The starting design is a 78-residue helical minibinder set against a winged helix DNA-binding domain-containing protein.

Target sequence: MSDPQVPPALDKEIHHPTRLTVAAFLSGCAEAEFSAVRDYCGVSDSVLSKTVTALEKAGYVSVRKGYFGKRPRTWLSLTFTGRRALAAHLAALEQIAGAARRAGAEGAPPEA

Starting binder sequence: SQRAVEGEFLAILERYHRDPKSIPPEYFPLILLYYAIRMPKKIRKKTFRLYDAVVEGDEEEAREALEELIEALRRRQQ

The two are predicted to dock like this:
Amino acid sequence: MSDPQVPPALDKEIHHPTRLTVAAFLSGCAEAEFSAVRDYCGVSDSVLSKTVTALEKAGYVSVRKGYFGKRPRTWLSLTFTGRRALAAHLAALEQIAGAARRAGAEGAPPEA
Amino acid sequence: SQRAVEGEFLAILERYHRDPKSIPPEYFPLILLYYAIRMPKKIRKKTFRLYDAVVEGDEEEAREALEELIEALRRRQQ
């Protein structure tokens, strides 16, 4: 049985608005260019770069660098470990959201 | 469907707006994250504004962000 004061286990490396958004976007792609991820997330280059560094250190994102002419290009992908970690994190969030939906439909609050 | 997911989210937000105690305070930010990644960018950004305000304990910013998010979702539910 779970401790009523502790939510379902969450991945601290993903439990962050921008990190979660990056991981979720990449989960629907084989690979995406840095600018496409930035535009999807609606953040600055600096914020995305810091987020990607954190996710790369966690082993969740892989970075591939190259060039178009003399312009650097960066592509991002979710690693196998990252895909599994995201799936577990989302399952934990869904349990909480599902309980809230059922409580509203039945007039009872979700158990804390 | 997208419309159904947005409707679910709106219903939870309206319940919270009427009675914040109806949702355990430790779970509300988690619910926001669950729905945020299922929303189009405009709604997702508004949801993160609310999330940040809630986790920072900024009650006035949270109230403003919540009301703005509810209004935006209501407009989409036509």

Every structure and binding outcome here comes from computation, not experiment.

The binder's second helix lays Leu30, Ile31, Tyr34 and Ile37 along a largely nonpolar surface that includes target Leu20, Leu93 and Ile96. Its third helix covers target Pro17 and hydrogen-bonds to the backbone around target Tyr40. From the first helix, Glu8 forms a salt bridge with target Arg101.

## Step 1: Ile37 to Ser

The first swap takes binder isoleucine 37 to serine. The isoleucine, on the second helix, rests against target Leu20, Ala24 and Leu90. The variant scores far below the starting design. It has no reliable modelled placement, so its contacts are unknown, but a small polar group probably suits this greasy patch poorly.

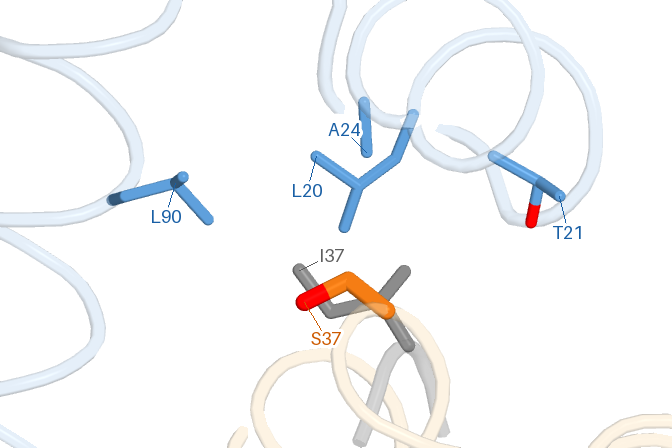
Binder isoleucine 37 (gray) to serine (orange), with target Leu20, Thr21, Ala24 and Leu90 in blue. Throughout, dashed lines are the polar contacts of just the one model drawn; the discussion ignores those that don't recur across predictions.

## Step 2: Phe48 to Met

On the binder's third helix, the swap is phenylalanine 48 to methionine, replacing a ring that lies against target Pro17. Computed binding goes down sharply. Methionine still touches Pro17, and binder Leu30 picks up target His15, but a flexible chain likely matches the proline less well than a flat ring does.

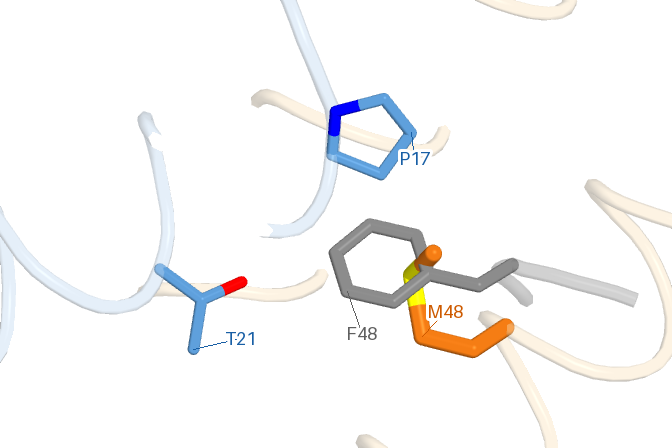
Binder phenylalanine 48 to methionine, beside target Pro17 and Thr21.

## Step 3: Leu30 to Phe

This step changes binder leucine 30 to phenylalanine where the second helix meets target Pro7, Leu10, Leu93 and Ile96. Predicted binding is reduced. The ring trades Pro7 for target His15, while binder Tyr34 gains a hydrogen bond to target Glu94. The extra bulk may shift how the helix sits.

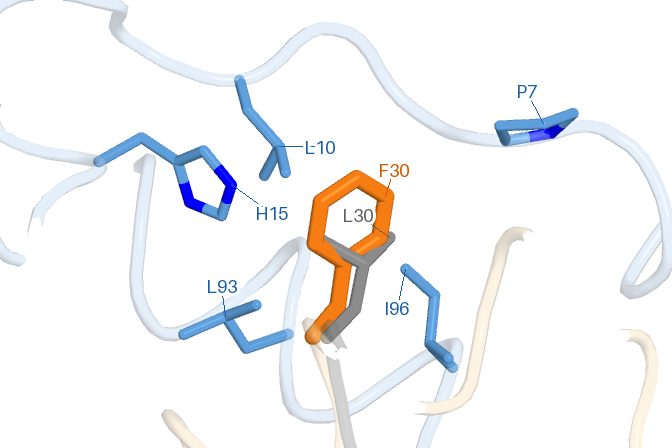
Binder leucine 30 to phenylalanine, among target Pro7, Leu10, His15, Leu93 and Ile96.

## Step 4: Ile37 to Val

Swapping binder isoleucine 37 to valine shortens the side chain facing target Leu20, Ala24 and Leu90. The change is predicted to be deleterious. Valine keeps Leu20 and Ala24 but misses Leu90. It costs less than serine, suggesting that both nonpolar character and reach matter.

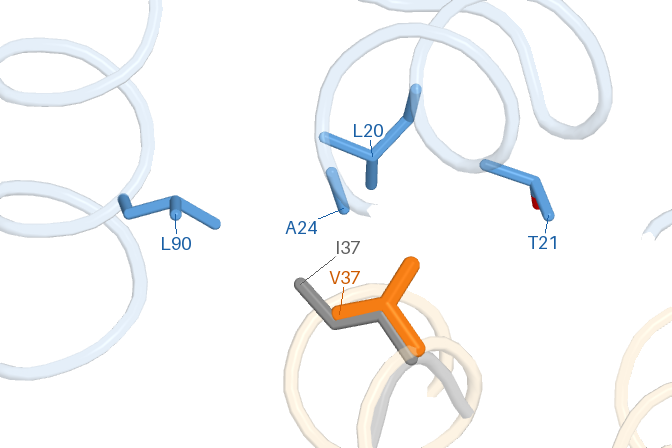
Binder isoleucine 37 to valine, with target Leu20, Thr21, Ala24 and Leu90.

## Step 5: Lys41 to Glu

Next is binder lysine 41 to glutamate, on the third helix. The lysine hydrogen-bonds to the backbone of target Asp39. The variant scores below the starting design. Glutamate only grazes target Asp39 and Gly42, though binder Leu33 gains target Leu20. Losing the hydrogen-bond donor and placing an acid near Asp39 could both contribute.

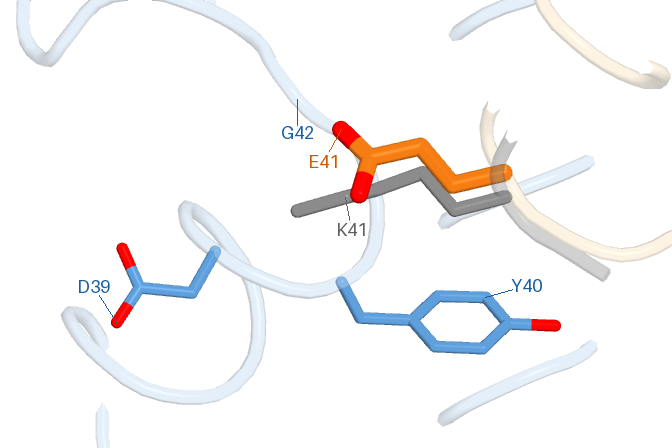
Binder lysine 41 to glutamate, near target Asp39, Tyr40 and Gly42.

## Step 6: Arg15 to Glu

In the binder's first helix, arginine 15 to glutamate replaces a residue hydrogen-bonded to the backbone of target Ala100. Predicted binding is essentially unchanged, and the swap is not kept. Glutamate finds no lasting partner, while binder Ile12 now touches target Arg101. The lost bond may be minor, or the new contact may offset it.

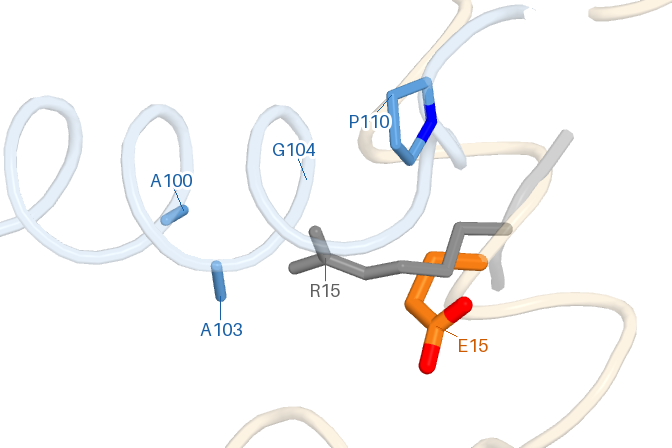
Binder arginine 15 to glutamate, with target Ala100, Ala103, Gly104 and Pro110.

## Step 7: Arg44 to Ser

Here the swap is binder arginine 44 to serine. From the third helix, the arginine lies against target Thr21 and Tyr40, hydrogen-bonding to that tyrosine's backbone and side chain. Computed binding goes far down. Serine makes no stable contact, and binder Lys41 loses its bond to target Asp39, although binder Leu33 gains target Leu20. The arginine probably anchors this whole polar edge.

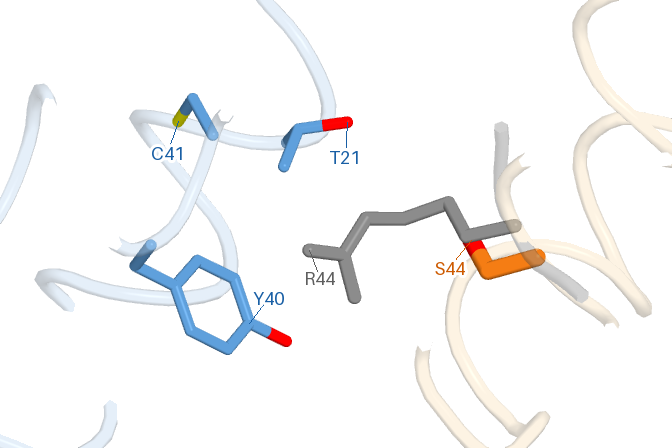
Binder arginine 44 to serine, beside target Thr21, Tyr40 and Cys41.

## Step 8: Phe48 to Val

Changing binder phenylalanine 48 to valine puts a short, branched group where the ring meets target Pro17. This is expected to hurt badly. Valine still reaches Pro17, and binder Leu33 adds target His15. Together with the methionine result, this suggests that the proline favors a broad aromatic face.

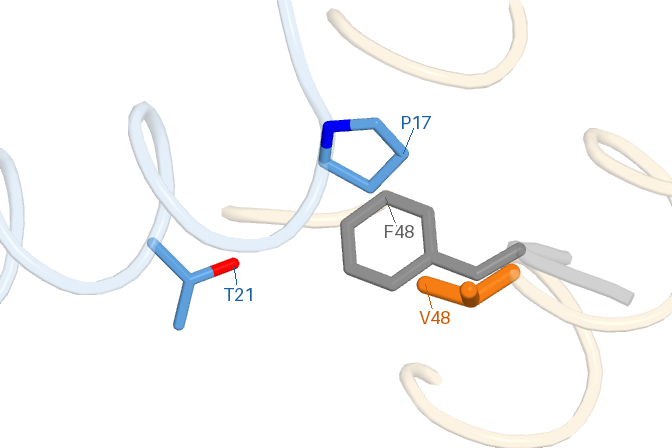
Binder phenylalanine 48 to valine, with target Pro17 and Thr21.

## Step 9: Ala36 to Gly

The swap of binder alanine 36 to glycine trims a second-helix residue with no persistent target contact. The variant scores above the starting design and becomes the best design so far, so Gly36 carries forward. Glycine makes no lasting contact either, leaving the gain unexplained by contacts.

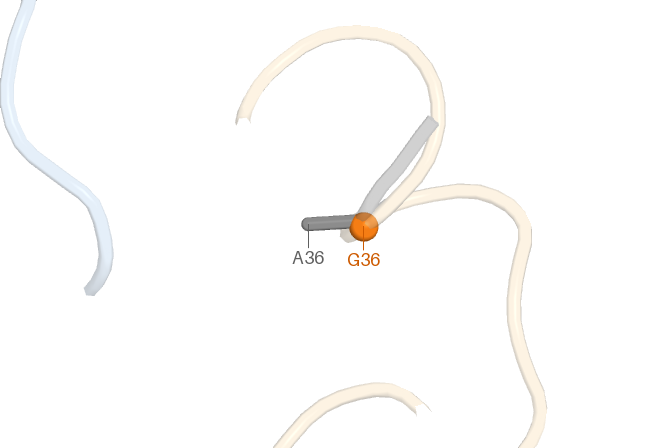
Binder alanine 36 to glycine, with no target residue close enough to draw.

## Step 10: Lys45 to Asn

This step takes binder lysine 45 to asparagine. The lysine reaches from the third helix to hydrogen-bond with the backbone of target Gly42. Predicted binding is reduced relative to the Gly36 design. Asparagine merely brushes target Cys41 and is probably too short to make the original bond.

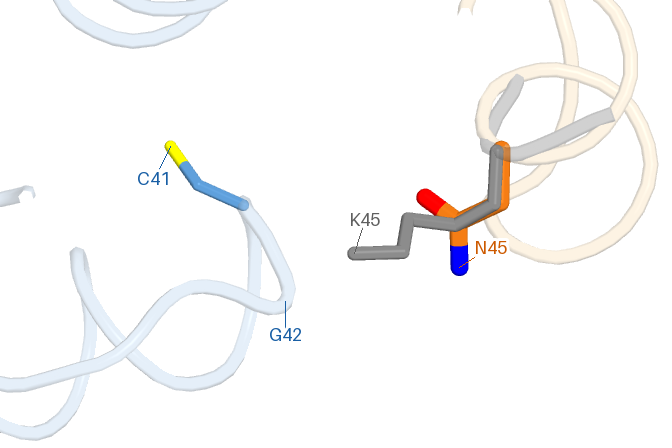
Binder lysine 45 to asparagine, near target Cys41 and Gly42.

## Step 11: Ile37 to Leu

Swapping binder isoleucine 37 to leucine moves the branch of a side chain that, in the best design so far, touches target Leu20 and Ala24. Computed binding goes down. Leucine keeps Leu20 but exchanges Ala24 for target Thr21. Since size is unchanged, shape is the likely cause.

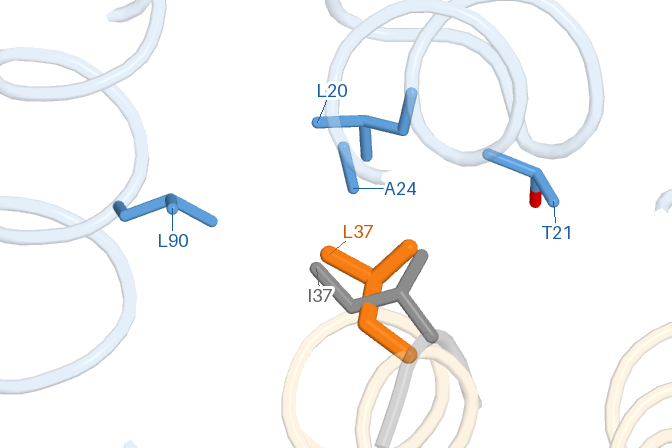
Binder isoleucine 37 to leucine, among target Leu20, Thr21, Ala24 and Leu90.

## Step 12: Lys41 to Ser

The swap is binder lysine 41 to serine, at the hydrogen bond to the backbone of target Asp39. The variant scores below the best design so far. Serine has no sustained target contact. Because a neutral residue also falls short, the lost bond may explain this and the glutamate result better than repulsion does.

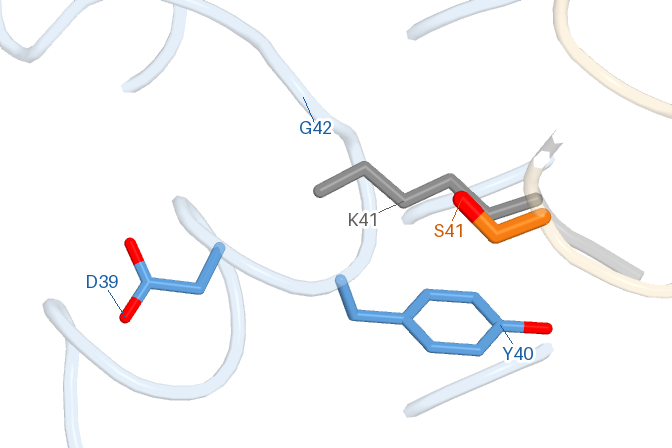
Binder lysine 41 to serine, with target Asp39, Tyr40 and Gly42.

## Step 13: Glu26 to Lys

Changing binder glutamate 26 to lysine reverses a second-helix charge that has no regular target partner. The swap is predicted to be beneficial and joins Gly36 in the best design so far. Lysine also lacks a stable contact. Longer-range attraction to target Asp3 is conceivable, but the contacts supply no explanation.

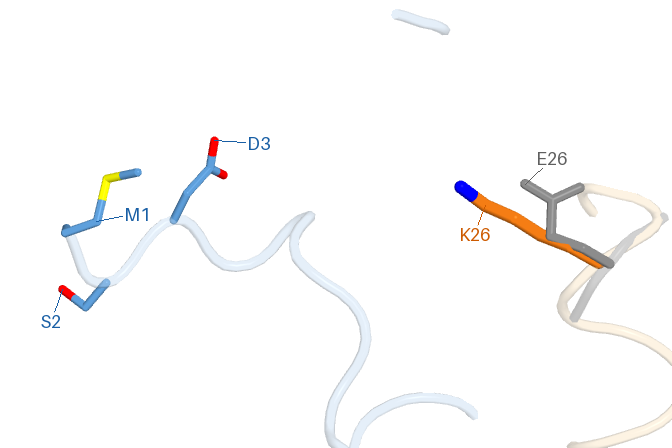
Binder glutamate 26 to lysine, with target Met1, Ser2 and Asp3.

## Step 14: Leu33 to Tyr

On the binder's second helix, leucine 33 to tyrosine enlarges a residue now resting on target His15 and Pro17. Predicted binding is greatly reduced. The complex cannot be modelled with confidence, so crowding by the larger ring is only a plausible guess.

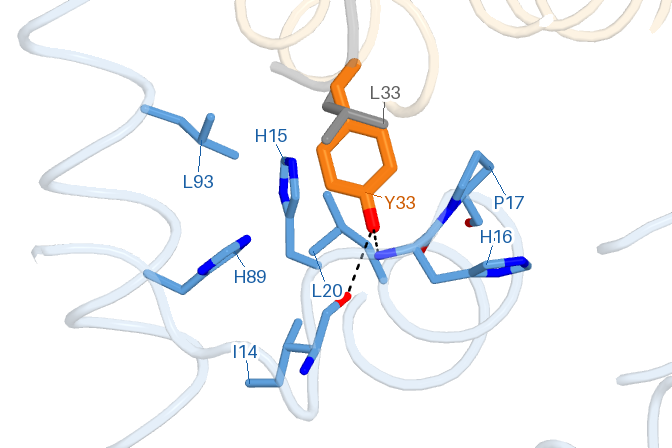
Binder leucine 33 to tyrosine, amid target residues including His15, Pro17, Leu20 and Leu93.

## Step 15: Tyr27 to Asp

Next comes binder tyrosine 27 to aspartate, where the second helix leans on target Ile96. Computed binding goes up, and Asp27 is kept alongside Lys26 and Gly36. Aspartate still touches Ile96, so the contacts do not account for the gain. An acid early in a helix may help stabilize it.

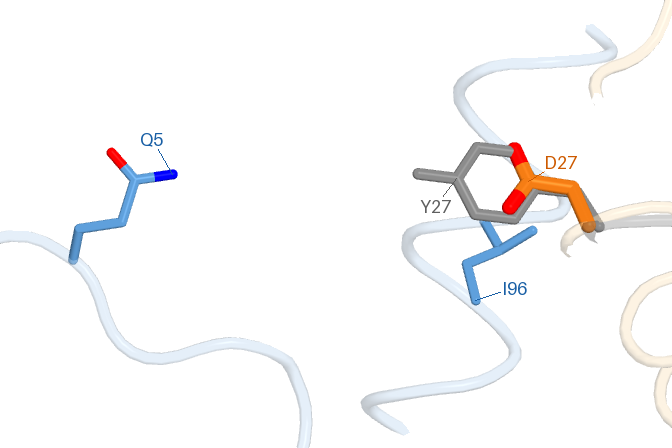
Binder tyrosine 27 to aspartate, beside target Gln5 and Ile96.

## Step 16: Tyr34 to Lys

This swap takes binder tyrosine 34 to lysine. The second-helix tyrosine covers target Leu93, Glu94 and Ala97 and hydrogen-bonds to Glu94. The variant scores far below the best design so far. Lysine keeps those neighbors and forms a salt bridge with Glu94, but sits near target Arg101. Repulsion and the loss of the ring likely outweigh the new pairing.

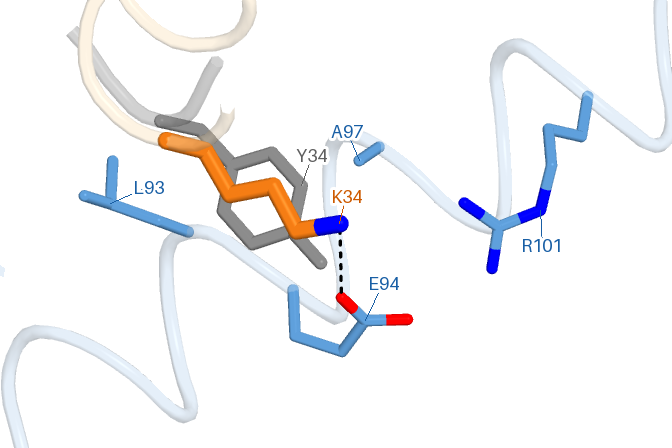
Binder tyrosine 34 to lysine, with target Leu93, Glu94, Ala97 and Arg101.

## The resulting design

The overall best design comes from step 15 and combines glutamate 26 to lysine, tyrosine 27 to aspartate and alanine 36 to glycine. It scores far above the start, with a confidently predicted interface.

Final binder sequence: SQRAVEGEFLAILERYHRDPKSIPPKDFPLILLYYGIRMPKKIRKKTFRLYDAVVEGDEEEAREALEELIEALRRRQQ

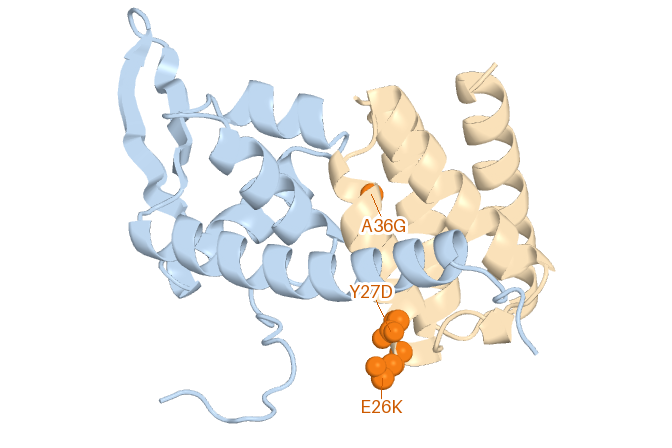
The final complex, with the target pale blue, the binder pale orange and the changed side chains as orange spheres.

## What this target wants

The predictions favor a closely fitted, largely nonpolar second helix. Binder Leu30 meets target Leu10, Leu93 and Ile96; binder Leu33 meets target Pro17 and Leu20; and binder Ile37 meets target Leu20 and Ala24. Aromatic rings are preferred at binder Tyr34, over target Leu93 and Ala97, and at binder Phe48, over target Pro17.

Along the polar edge, they favor long, positively charged hydrogen-bond donors, chiefly binder Arg44 for target Tyr40 and binder Lys41 for target Asp39. Binder Lys45 also scores above asparagine, although its bond is absent from the final model. Binder Glu8, Ile31, Tyr35 and Tyr51 keep target contacts but remain untested.

The swaps to avoid, by these predictions, are those that enlarge binder positions 30 or 33, reshape 37, remove the ring at 34 or 48, or shorten the third-helix donors. The computed gains come from positions with little or no target contact, with the central interface residues left in place.